# Fitting an antibody to a lysine-rich helical surface

One lysine stands out at this site, with the heavy chain's third loop curled around it. It belongs to our target, a DUF465 domain-containing protein from Thermodesulfobacteriales, and the binder is an antibody Fv. All structures and outcomes here are computed, so real binding may differ.

Target sequence: MDKELIRQYAEKNPEIRELFERHQSLERELENLLRRVYLTSEEEIRKKQIQKEKLALKDRIYALIKREGG

Starting design: VH: QVQLVQSGAEVKKPGSSVKVSCKASGGIFSDFIISWVRQAPGQGLEWMGRILVVDDYTNYAQKFQGRVTITADKSTSTAYMELSSLRSEDTAVYYCARLLDDDELFTYYLDYWGQGTLVTVSS VL: DIQMTQSPSSVSASVGDRVTITCRASQGVLKVLAWYQQTPGKAPKLLIYAASNLQSGVPSRFSGSGSGTDFTLTISSLQPEDFATYYCQQTFALPFTFGPGTKVDIK

That lysine is Lys58. Antibody residues carry H: or L: for the heavy or light chain, and target residues have no prefix. Numbering runs sequentially along each chain rather than following an antibody scheme. Each mutant is built on, and compared with, the best so far: the working design.

## In and around CDR-H3

Problem: What does valine in place of H:Leu100, in CDR-H3, do?

Solution: Predicted affinity increases, and this becomes the working design. Neither side chain keeps a steady hold on the target, and H:Asp103 even loses its salt bridge to Lys58, so the contacts do not explain the gain.

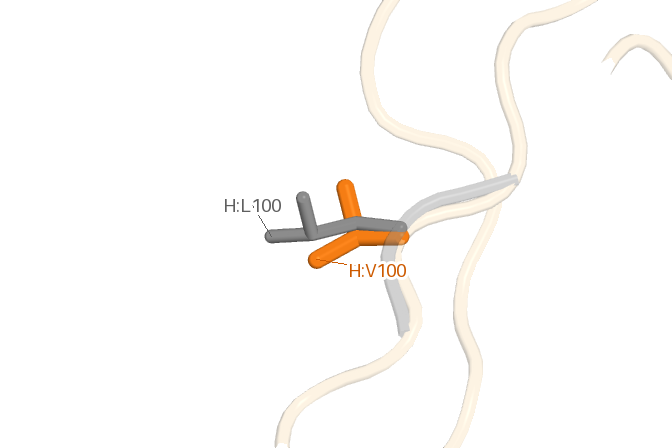
Valine in place of H:Leu100, with old side chains gray, new ones orange and target residues blue, though none is near enough to appear here. In every panel, a dashed line is a polar contact in that particular model; some don't hold up in repeat predictions, and the text doesn't count them.

Problem: What about aspartate in place of H:Leu105 in CDR-H3, with tyrosine in place of L:Phe96 in CDR-L3?

Solution: The pair is predicted to boost binding, and both are kept. H:105 trades a faint touch on Asp2 for one on Met1, while the tyrosine just reaches Asp59. H:Tyr108 also settles against Tyr62, which may contribute, but neither replacement can be credited alone.

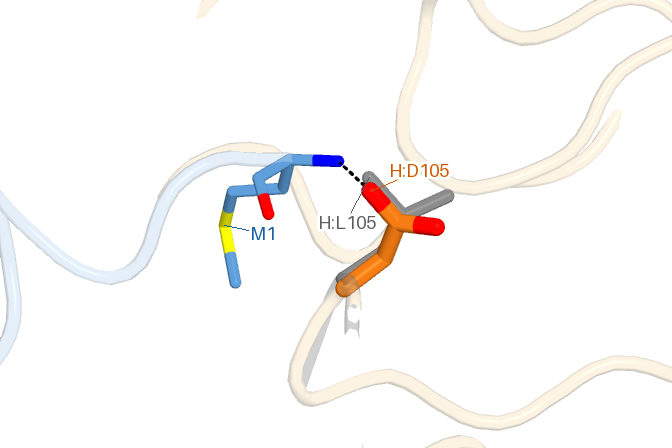
Aspartate in place of H:Leu105, beside target Met1.

Problem: How does phenylalanine in place of H:Tyr57 in CDR-H2 fare with alanine in place of H:Tyr108 in CDR-H3?

Solution: Predicted affinity is far lower, so neither stays. Phenylalanine preserves the packing on Lys52 and Leu55, making alanine the likelier cause. H:Tyr108 lies against Leu55, Lys58 and Tyr62 and hydrogen-bonds to Asp59, whereas alanine only grazes Lys58. The backbone hydrogen bond between H:Asp102 and Lys58 also goes.

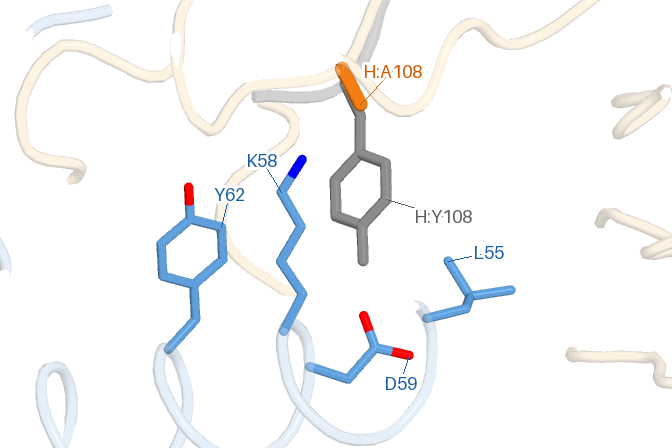
Alanine in place of H:Tyr108, with target Leu55, Lys58, Asp59 and Tyr62.

## Around Leu55, Asp59 and Tyr62

Problem: What comes of threonine in place of L:Val32 in CDR-L1, plus arginine in place of L:Tyr96?

Solution: Predicted affinity is about the same, and the working design stands. Threonine, shaped much like valine, still rests on Tyr62. Arginine turns a faint contact with Asp59 into a salt bridge, but H:Asp55 loses its bridge to Lys52, perhaps cancelling any benefit.

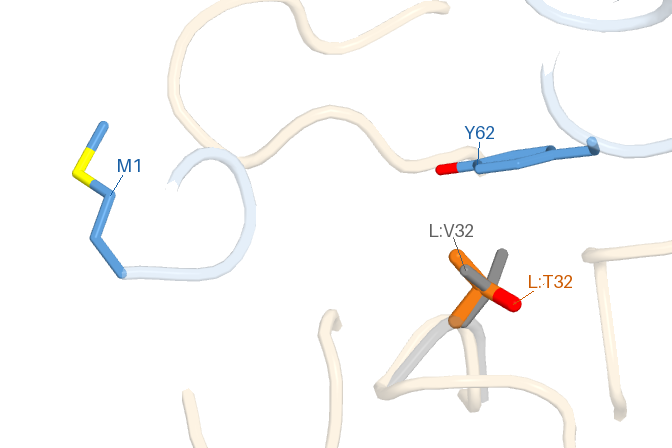
Threonine in place of L:Val32, near target Met1 and Tyr62.

Problem: What happens with leucine in place of H:Ile33 in CDR-H1, methionine in place of H:Tyr57, and phenylalanine in place of L:Leu94 in CDR-L3?

Solution: This mutant is expected to be a stronger binder, and all three replacements carry forward. Leucine packs against Leu55 as isoleucine does. Methionine gives up the tyrosine's packing on Lys52 and only skims Leu55, while phenylalanine newly brushes Asp59. These contacts offer no clear reason for the improvement.

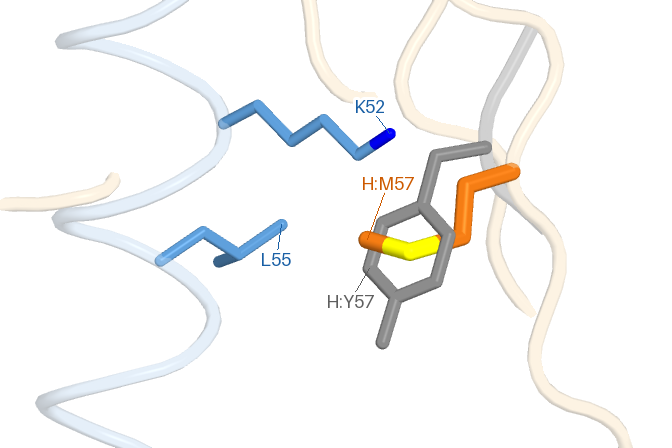
Methionine in place of H:Tyr57, with target Lys52 and Leu55.

Problem: What is the effect of tyrosine in place of L:Val32?

Solution: It is expected to reduce affinity, so valine stays. The ring keeps Tyr62 and reaches Ile6, but L:Gln27 loses Lys66 and L:Lys31 loses Asp2. The extra bulk may shift CDR-L1, which would fit with the smaller threonine being tolerated.

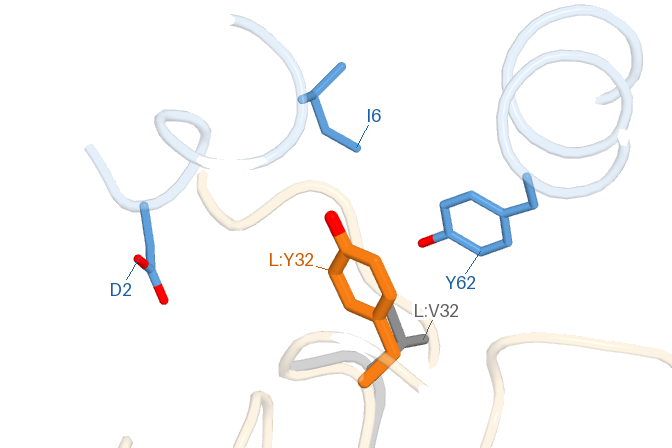
Tyrosine in place of L:Val32, among target Asp2, Ile6 and Tyr62.

Problem: What follows from alanine in place of H:Arg50, in CDR-H2?

Solution: Predicted affinity decreases, and arginine is retained. Its long side chain lies against Leu55 and forms a salt bridge with Asp59, and alanine does neither. H:Leu52 also slips off Leu55. A new bridge from H:Asp101 to Lys54 apparently cannot compensate.

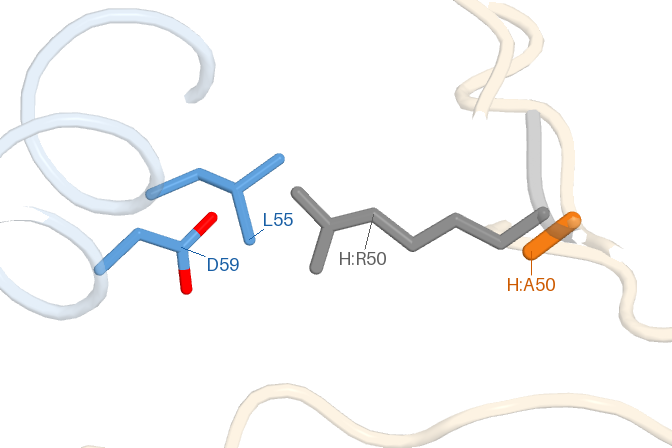
Alanine in place of H:Arg50, with target Leu55 and Asp59.

## The rim and the centre

Problem: How about serine in place of H:Ile28, in CDR-H1?

Solution: Predicted binding hardly changes, and the replacement is not adopted. Isoleucine only brushes Lys47 and serine makes no lasting contact, so there is probably little to lose.

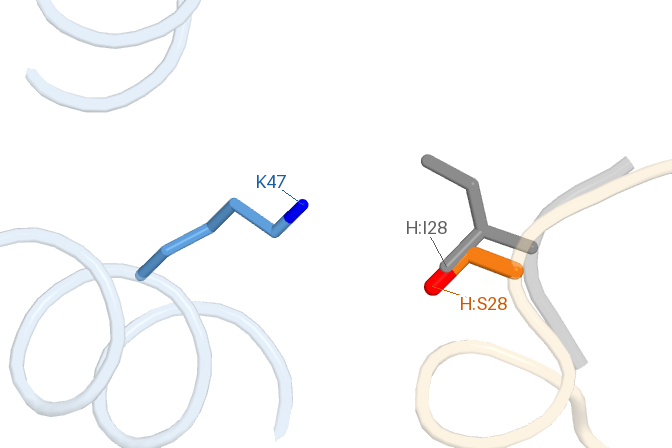
Serine in place of H:Ile28, near target Lys47.

Problem: What results from glycine in place of H:Tyr108, with leucine in place of L:Phe92 in CDR-L3?

Solution: The mutant is expected to be a weaker binder and is set aside. Glycine, like alanine, keeps only a trace of contact with Lys58. Leucine holds Tyr62 but misses Ile65 and Lys66, which phenylalanine covers, and L:Leu30 leaves Ile65 too. Either lost ring could be responsible.

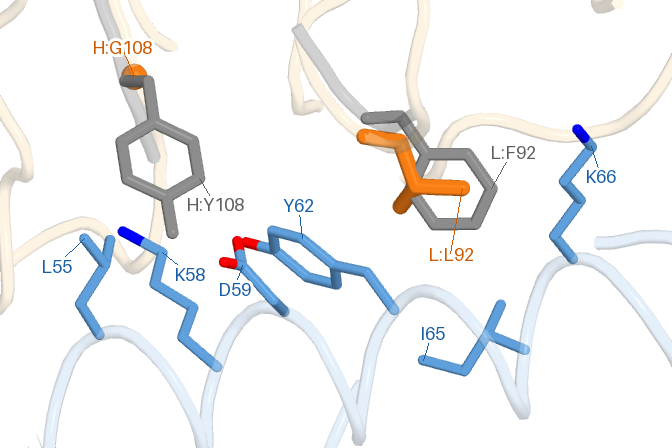
Leucine in place of L:Phe92 and glycine in place of H:Tyr108, with target Leu55, Lys58, Asp59, Tyr62, Ile65 and Lys66.

Problem: What if we put threonine in place of H:Leu33, tyrosine in place of H:Asp101 in CDR-H3, and isoleucine in place of L:Leu30 in CDR-L1?

Solution: Predicted affinity decreases sharply, and none is kept. Threonine scarcely reaches Leu55. Tyrosine packs there but forfeits the aspartate's salt bridge to Lys58. Isoleucine swaps packing on Leu5, Tyr9 and Ile65 for glancing contacts. Both hydrophobic fit and charge pairing seem to suffer.

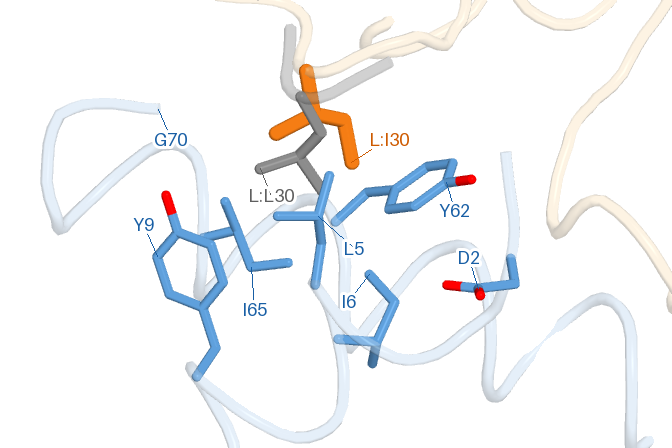
Isoleucine in place of L:Leu30, near target Leu5, Ile6, Tyr9, Tyr62 and Ile65.

Problem: Where do we land with methionine in place of H:Asp55 in CDR-H2, alanine in place of H:Phe106 in CDR-H3, and alanine in place of L:Gly28 in CDR-L1?

Solution: The combination is predicted to diminish binding and is dropped. H:Phe106 nestles among Lys3, Ile6, Phe20, His23, Lys58, Ile61 and Tyr62. Alanine keeps the backbone hydrogen bond to Tyr62 but packs only on Asp2, plausibly leaving that pocket empty. Methionine lies against Lys48 and Lys52 without the aspartate's salt bridge, and L:28 loses a slight touch on Gly70.

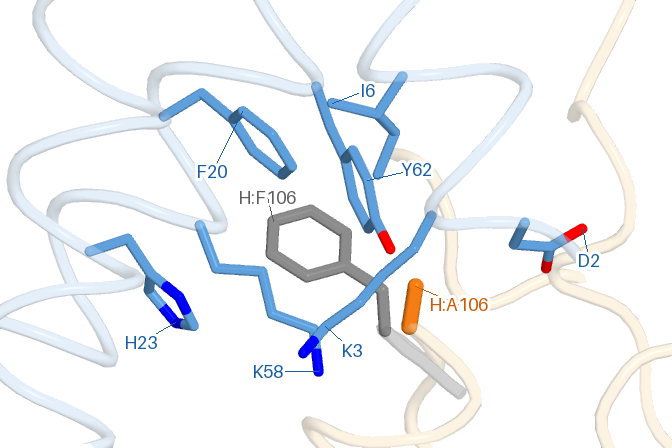
Alanine in place of H:Phe106, with target Asp2, Lys3, Ile6, Phe20, His23, Lys58 and Tyr62.

## The stretch from Lys52 to Asp59

Problem: How does the design respond to phenylalanine in place of H:Leu33, asparagine in place of H:Asp101, and valine in place of H:Asp103 in CDR-H3?

Solution: Predicted affinity is much lower, and the working design remains. Asparagine reduces the Lys58 salt bridge to a hydrogen bond. Valine removes a negative charge near Glu27, but also the bridge to Lys54. Phenylalanine still meets Leu55, yet H:Arg50 and H:Leu52 no longer do, possibly crowded out by the ring.

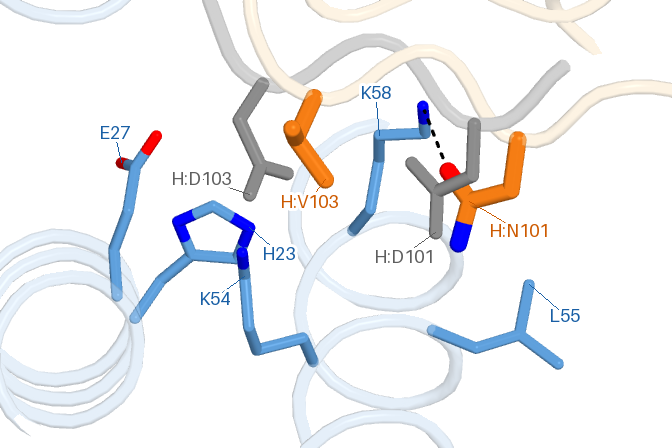
Valine in place of H:Asp103 and asparagine in place of H:Asp101, with target His23, Glu27, Lys54, Leu55 and Lys58.

Problem: What do we get from tyrosine in place of H:Arg50, asparagine in place of H:Asp55, and leucine in place of L:Tyr96?

Solution: This is expected to be a far weaker binder, so it goes no further. Tyrosine and asparagine still pack on Leu55 and Lys52 respectively, but neither can form the old salt bridge. Leucine loses the light touch on Asp59. As with alanine at H:50, the missing charge is a likely factor.

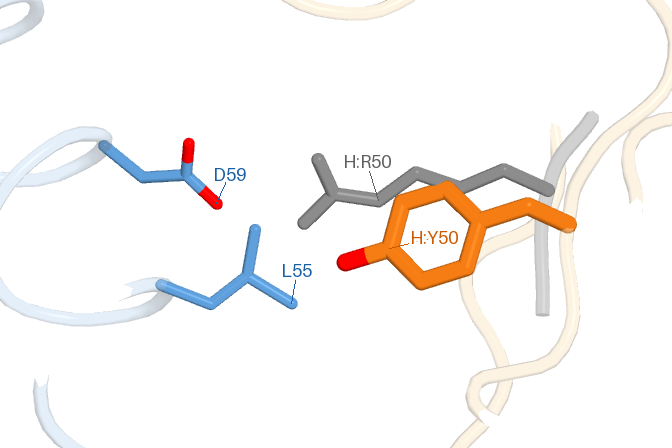
Tyrosine in place of H:Arg50, with target Leu55 and Asp59.

Problem: And arginine in place of H:Leu52 in CDR-H2, with asparagine in place of L:Lys31 in CDR-L1?

Solution: Predicted affinity is lower, and both are discarded. Arginine retains the packing on Lys52 and Leu55 and adds a hydrogen bond to the Lys52 backbone. However, H:Asp55 loses its salt bridge and H:Asp31 its hydrogen bond to Gln51, so a positive charge may sit poorly among these lysines. Asparagine gives up Asp2 and merely grazes Leu5.

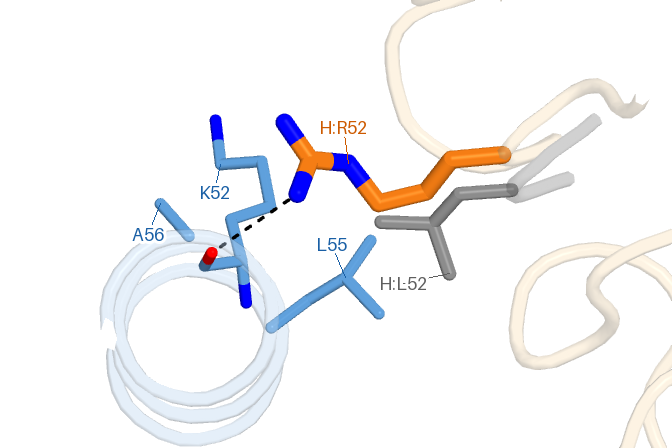
Arginine in place of H:Leu52, with target Lys52, Leu55 and Ala56.

Problem: What about glutamine in place of H:Leu33, with asparagine in place of H:Asp55?

Solution: The pair is expected to reduce affinity greatly and is not kept. Both retain their packing, but glutamine puts a polar group against hydrophobic Leu55, and asparagine again loses the Lys52 salt bridge. H:Phe106 also lets go of Ile61. The separate costs are unknown.

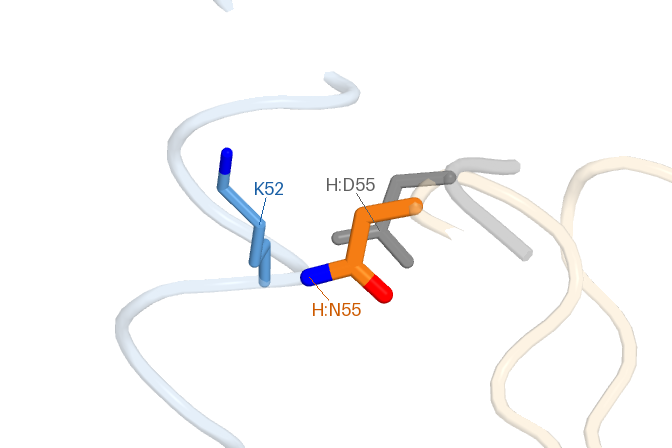
Asparagine in place of H:Asp55, beside target Lys52.

## What this target wants

The best design carries H:Leu33, H:Met57, H:Val100, H:Asp105, L:Phe94 and L:Tyr96. Its modelled interface is confident, and its predicted affinity is far higher than at the start.

Final design: VH: QVQLVQSGAEVKKPGSSVKVSCKASGGIFSDFLISWVRQAPGQGLEWMGRILVVDDMTNYAQKFQGRVTITADKSTSTAYMELSSLRSEDTAVYYCARLVDDDEDFTYYLDYWGQGTLVTVSS VL: DIQMTQSPSSVSASVGDRVTITCRASQGVLKVLAWYQQTPGKAPKLLIYAASNLQSGVPSRFSGSGSGTDFTLTISSLQPEDFATYYCQQTFAFPYTFGPGTKVDIK

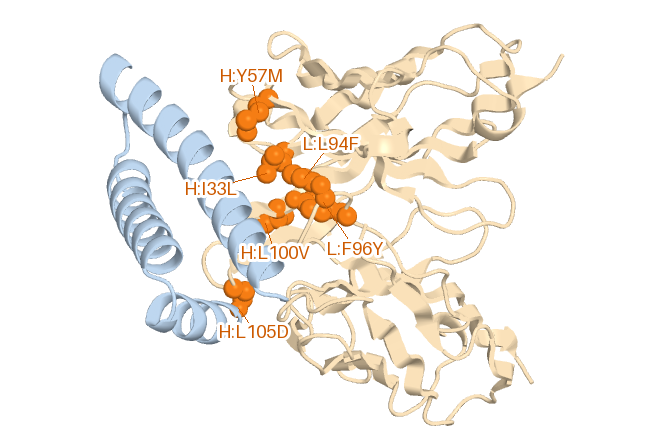
The final complex, with the target pale blue, the binder pale orange and side chains that differ from the start as orange spheres.

The predictions favor a hydrophobic centre flanked by paired charges. The centre takes aromatic rings: H:Phe106 in the pocket by Phe20 and Ile61, H:Tyr108 across Leu55 to Tyr62, and L:Phe92 over Tyr62 and Ile65. Leucines suit H:33 and H:52 against Leu55, and L:30 against Tyr9 and Ile65.

For the charges, the predictions favor arginine at H:50 facing Asp59, and aspartates at H:55, H:101 and H:103 facing Lys52, Lys58 and Lys54. They disfavor shrinking the rings, neutralizing those charges, adding bulk at L:32, or making H:33 polar or aromatic. Most of this evidence comes from combined replacements, and only the preferences at H:50 and L:32 are tested alone.